The target was the transcriptional regulatory protein SrrA from uncultured Oscillibacter sp., possibly a single domain of it.

Target sequence: MMELVSRVRALLRRAGQGAQRRTLSCGAVTLDHDRHEVRVSDQPVSLTLKEYDLLHFLVRNPGMVFTREKLLSDVWGYDYEGGTRTVDVHVQTLRQKLGESAKIIQTVRGVGYRAGEGRT

Starting binder sequence: SYENMSRSEQEAYRRQKIKETKAEIKTIKDFIKNLKAQGEEDEDNRYDIELMKSYLKEAKAELRQLQQ

Structure prediction before any mutation:
Amino acid sequence: MMELVSRVRALLRRAGQGAQRRTLSCGAVTLDHDRHEVRVSDQPVSLTLKEYDLLHFLVRNPGMVFTREKLLSDVWGYDYEGGTRTVDVHVQTLRQKLGESAKIIQTVRGVGYRAGEGRT
Amino acid sequence: SYENMSRSEQEAYRRQKIKETKAEIKTIKDFIKNLKAQGEEDEDNRYDIELMKSYLKEAKAELRQLQQ
């Protein structure tokens, strides 16, 4: 009984959280999660599924620093057998596709990555 | 799993991994070129260049292993 109530509460939190995060923005970058679409200054940008998932994960948690290991497990999954190099290569690809908005993806040297509006 | 594959399936898997690793090497080389073009005086660019150089070394080693 208690586990079912906990599961129902978790589902309700996710539904409410999902509605609040259907459209996310960070600087000039906007994400439409229902359509898996990204725009930079209102211009569409074509991302692969994993490029989108990585960007979305960072932007939905603004200011939080994630290690490469955490990003790998949460974005690629616990059973993904590739290495953390995959994360860094995807970050570089995202930065190239985001152009001048690449600054929203910040490297925290020795730790990992975070999303935030860049510094001038 | 790999060990449950036939010999023919194992060879196809290896050929696909070679193709993927070669593509990654090209991608990393392109990143290094583009970062250098943005200016090596930028400390963050230098950091990214050195990181990509280390990954290039790793990917080349993986390719050599696959091609043995």

All structures and binding outcomes described here were predicted computationally, and none was measured.

## Design 1: L35I

Leu35, in the binder's first helix, grazed target Gln92. The L35I design was predicted to bind more weakly and was dropped. Ile35 made no lasting contact, and binder Asp48 lost its hydrogen bond to Gln92. Branching nearer the backbone may have disturbed the local fit.

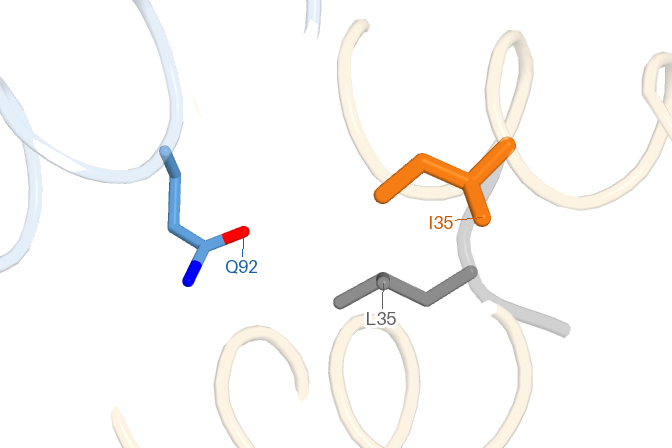
L35I beside Gln92, with the old side chain gray, the new one orange and target residues blue. Dashes in these pictures mark polar contacts in a single prediction; the text counts only contacts that most of the models share.

## Design 2: D48E

Asp48, in the binder's second helix, formed a hydrogen bond with target Gln92 and a salt bridge with Arg95. D48E gave a predicted gain and became the parent for subsequent substitutions. Glu48 kept both interactions and added a hydrogen bond to target Thr107, probably because its extra methylene extended the carboxylate's reach.

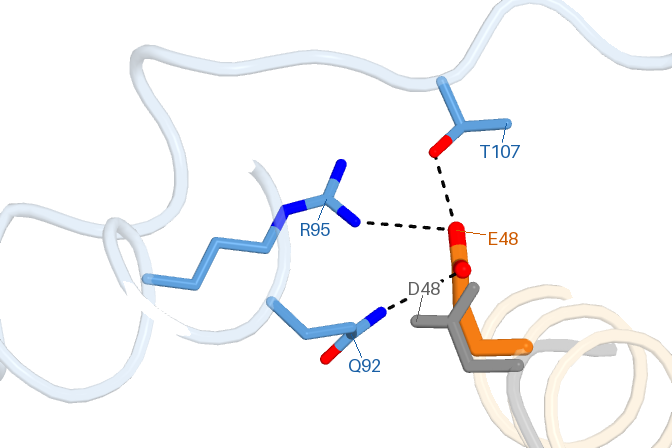
D48E with target Gln92, Arg95 and Thr107.

## Design 3: S8A

S8A replaced a first-helix serine with no persistent target contact. Predicted binding was essentially unchanged, and the parent was retained. Ala8 was equally uninvolved in the interface.

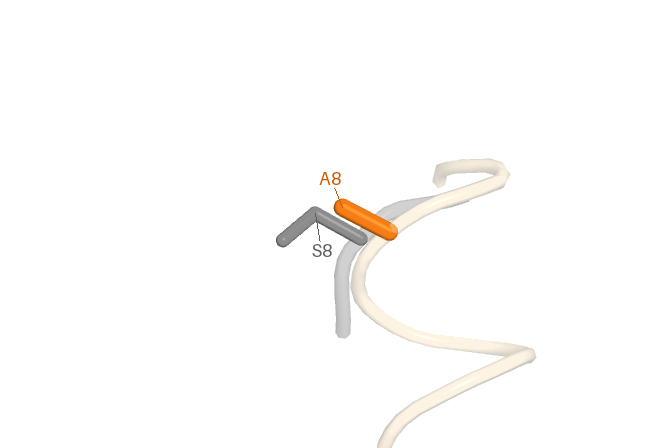
S8A, with no target residue close enough to draw.

## Design 4: E48Q

Binder Glu48 engaged target Gln92, Arg95 and Thr107. With E48Q, the design was expected to be a weaker binder, so glutamate stayed. Gln48 held only the hydrogen bond to Thr107. The amide is similar in size but cannot form a salt bridge, suggesting that charge mattered as well as length.

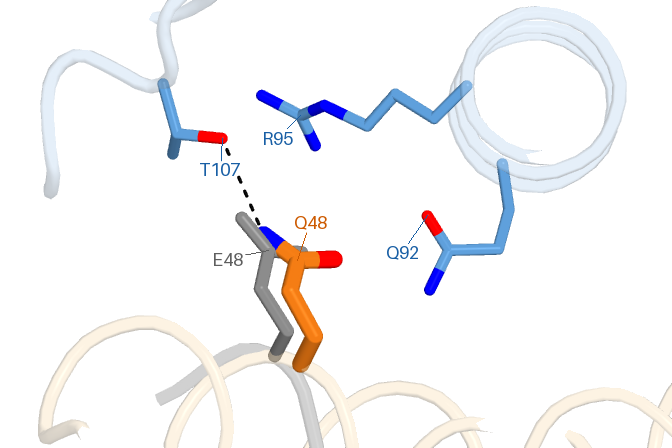
E48Q with target Gln92, Arg95 and Thr107.

## Design 5: E48R and E58Q

These substitutions replaced two second-helix glutamates: Glu48, paired with target Arg95, and Glu58, paired with Arg85. A large predicted loss ruled the design out. No reliable binding arrangement emerged, so new contacts could not be assigned. Repulsion from Arg95 and removal of a charge beside Arg85 may both have contributed.

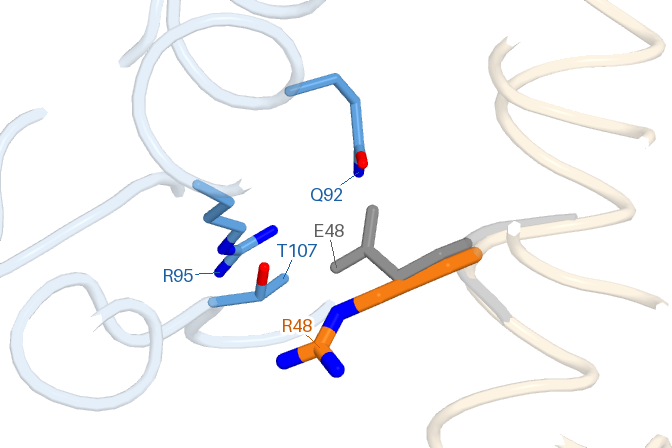
E48R laid onto the parent's pose, with target Gln92, Arg95 and Thr107.

## Design 6: E24K and E62D

Glu24 and Glu62, on the binder's first and second helices respectively, each formed a salt bridge with target Arg85. The design carrying E24K and E62D was predicted to bind much more weakly and was discarded. Neither new residue held a target contact. Lysine probably repelled Arg85, although the shorter aspartate could also have played a part.

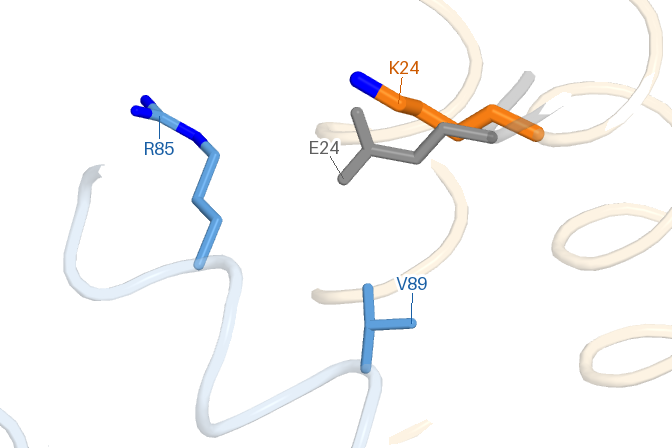
E24K with target Arg85 and Val89.

## Design 7: D42E and Y55H

Binder Asp42 lay in a loop without stable target contacts, while Tyr55, in the second helix, rested against target Arg85 and Asp88 and hydrogen-bonded to the latter. Combining D42E and Y55H produced a predicted gain, and both entered the parent. Glu42 remained uninvolved, and the smaller His55 reproduced the tyrosine's interactions. The contacts therefore did not explain the gain, and neither substitution could be credited alone.

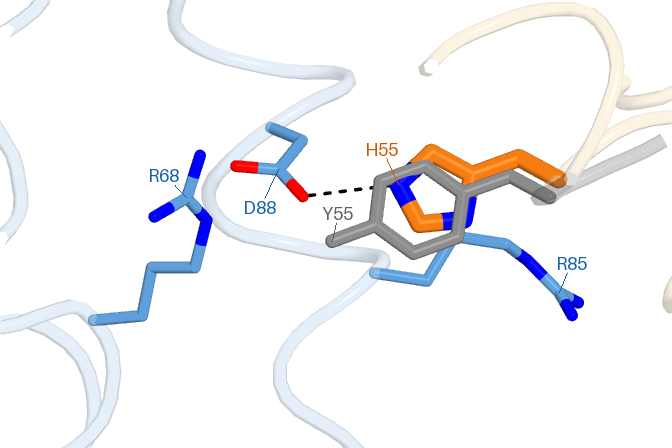
Y55H with target Arg68, Arg85 and Asp88.

## Design 8: F31W and A59M

Phe31, in the binder's first helix, lay against target Gln92, Thr93 and Gln96; Ala59, in the second, only skimmed Arg85. With F31W and A59M, the design was expected to be a much weaker binder, and the parent stood. Trp31 contacted Val89, Gln92 and Thr93, and Met59 pressed against Arg85. However, binder Glu24 lost its salt bridge to Arg85, Ile28 its contact with Val89, and Glu43 its backbone hydrogen bond to Arg109. The added bulk may have kept the helices from seating closely.

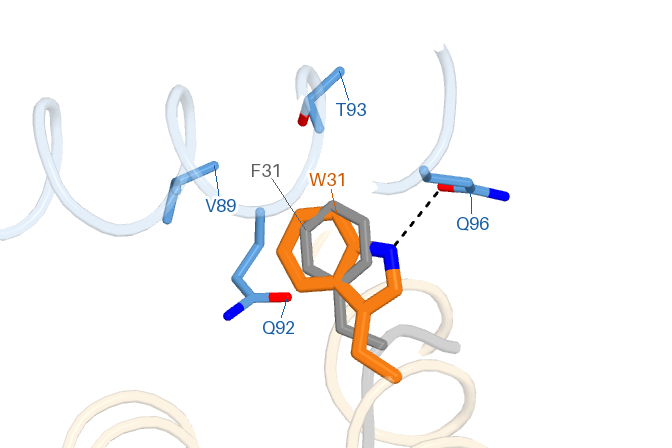
F31W with target Val89, Gln92, Thr93 and Gln96.

## Design 9: K26A

Lys26, in the binder's first helix, had no regular partner on the target. K26A made no appreciable difference to predicted binding and was not adopted. Alanine also made no lasting contact, consistent with a position outside the interface.

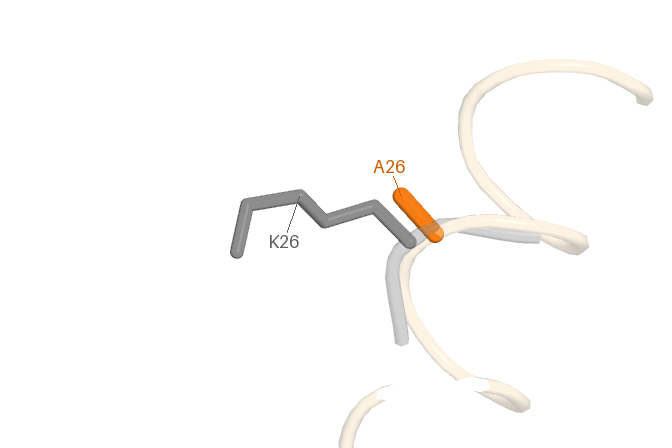
K26A, with no target residue within drawing range.

## Design 10: E43L and A59F

Glu43, in the binder's second helix, held target Arg109 through packing, a salt bridge and a backbone hydrogen bond, whereas Ala59 brushed Arg85. E43L with A59F brought a predicted loss, leaving the parent in place. Leu43 scarcely reached Arg109. Phe59 lay against Arg85, but the salt bridges from binder Glu24 to Arg85 and Asp44 to Arg109 disappeared. Hydrophobic side chains apparently compensated poorly for lost charge pairing.

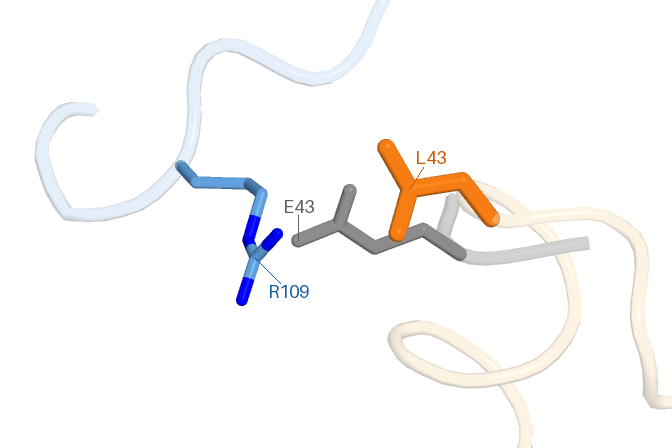
E43L with target Arg109.

## Design 11: E43P and H55Y

E43P replaced the same partner of target Arg109, while H55Y restored tyrosine where binder His55 met Arg85 and Asp88. This design was predicted to bind far more weakly and was set aside. Pro43 kept only the backbone hydrogen bond, and Tyr55 matched the histidine's contacts. The missing salt bridge and proline's backbone constraints were plausible causes, but the reversion may have contributed too.

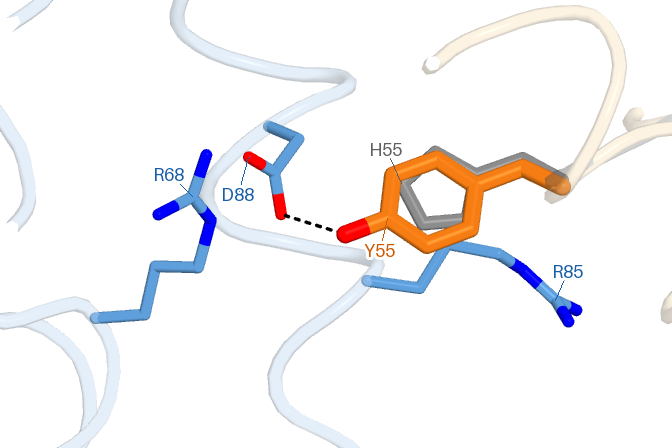
H55Y with target Arg68, Arg85 and Asp88.

## Design 12: F31H and L51R

Binder Phe31 covered target Gln92, Thr93 and Gln96, and Leu51, in the second helix, sat against Asp88. F31H and L51R together caused a large predicted loss and were not kept. His31 contacted only Gln92, with a hydrogen bond. Arg51 formed a salt bridge with Asp88 and a hydrogen bond with target Thr84, but lay against the positively charged Arg68. Despite added packing elsewhere, binder Glu43 and Glu48 lost hydrogen bonds to Arg109 and Gln92, respectively. Repulsion and reduced nonpolar coverage probably outweighed the new interactions.

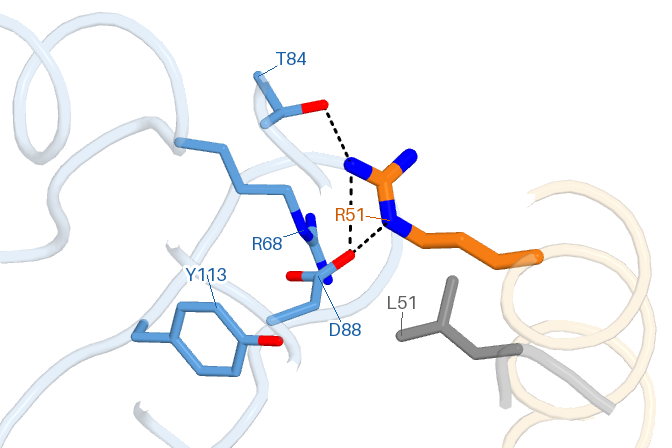
L51R with target Arg68, Thr84, Asp88 and Tyr113.

## Design 13: E62D

Here E62D alone shortened binder Glu62, a salt-bridge partner of target Arg85. The design was predicted to bind about as tightly as the parent, which was retained. Asp62 preserved the bridge, although binder Phe31 lost contact with Gln96. This tolerance pointed to E24K as the likelier cause of the predicted loss in design 6, though that design had an earlier parent.

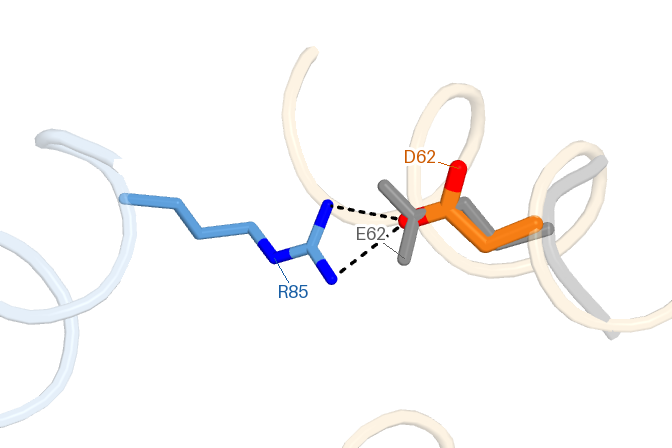
E62D with target Arg85.

## Design 14: E48T and H55W

Binder Glu48 linked target Gln92, Arg95 and Thr107, and His55 lay against Arg85 and Asp88. The E48T and H55W design was expected to be a far weaker binder and went no further. Thr48 hydrogen-bonded to Gln92 and Gln96 but lacked the salt bridge. Trp55 lay against Asp88, Val89 and Gln92 without histidine's hydrogen bond. The binder shifted, gaining a salt bridge from its Lys19 to target Glu81 while Ile28 and Phe31 lost packing. Lost charge and added bulk could each have displaced it.

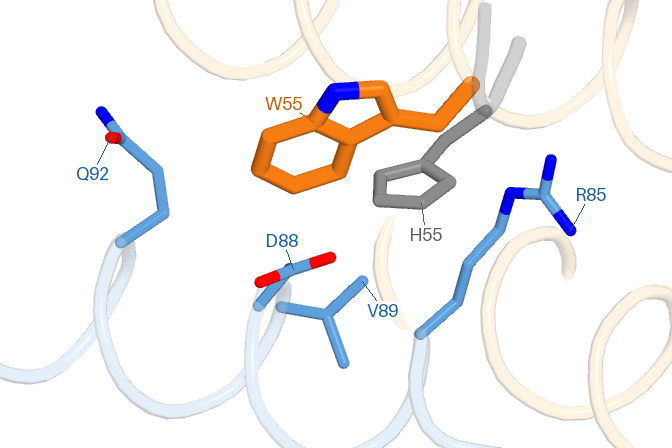
H55W with target Arg85, Asp88, Val89 and Gln92.

## Design 15: E24D and L35F

In the binder's first helix, Glu24 paired with target Arg85 and Leu35 made slight contact with Gln92. Introducing E24D and L35F led to a predicted loss, so neither was carried forward. Asp24 kept the salt bridge and Phe35 settled against Gln92, but binder Glu58 lost its bridge to Arg85. Either substitution might have subtly altered the fit around that arginine.

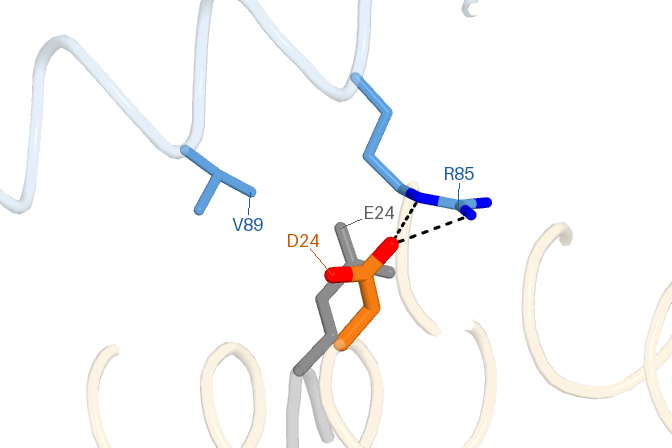
E24D with target Arg85 and Val89.

## Design 16: F31I

F31I replaced the binder's aromatic ring against target Gln92, Thr93 and Gln96. The design was predicted to bind more tightly and became the parent. Ile31 contacted Val89, Gln92 and Thr93. Binder Glu24 gained packing against Arg85, while Glu43 lost packing against Arg109 but kept its salt bridge. A compact hydrophobic side chain probably fitted this helical surface more closely.

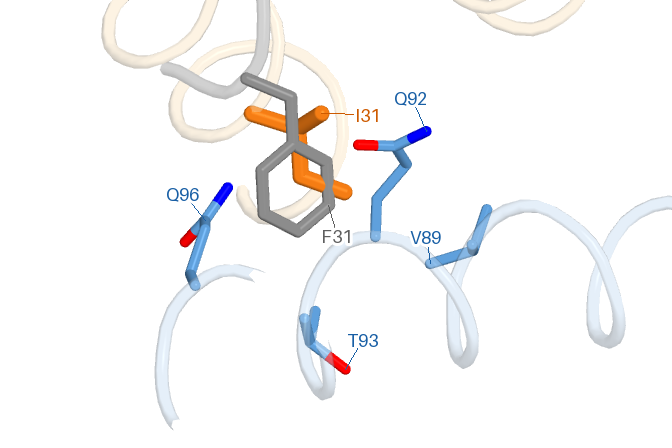
F31I with target Val89, Gln92, Thr93 and Gln96.

## Final design and target preferences

Design 16 was the best overall, carrying F31I, D42E, D48E and Y55H. Its interface was modelled with confidence, and it represented a large predicted gain over the starting binder.

Final binder sequence: SYENMSRSEQEAYRRQKIKETKAEIKTIKDIIKNLKAQGEEEEDNRYEIELMKSHLKEAKAELRQLQQ

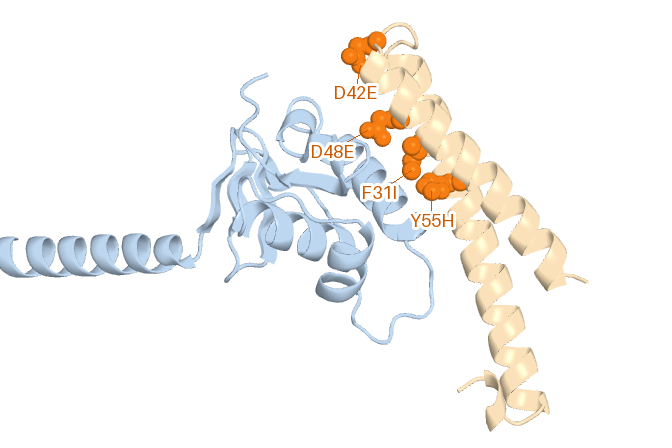
The final complex, with the target pale blue, the binder pale orange and the substituted side chains as orange spheres.

The predictions favored acidic binder residues facing the target's arginines: positions 24, 58 and 62 around Arg85, positions 43 and 44 at Arg109, and position 48 at Arg95. Position 48 had the clearest requirement, with glutamate outperforming both aspartate and glutamine, whereas position 62 accepted either acid.

Between these charged sites, the models favored moderately sized nonpolar side chains. Binder Ile28 and Ile31 covered target Val89, and Leu51 and Met52 lay against Asp88, with leucine preferred to isoleucine at nearby binder position 35. Binder His55 hydrogen-bonded to Asp88, Asn34 to Gln96 and Tyr13 to Glu81, while Tyr47 rested against Thr107 and Arg109. Alanine at position 8 or 26 made little predicted difference.

The predictions argued against removing the acid at position 43 or 48, placing positive charge at 24, 48 or 51, and adding bulk at 31, 55 or 59, although most of this evidence came from paired substitutions. New contacts were generally not favored when they came at the expense of existing salt bridges and packing.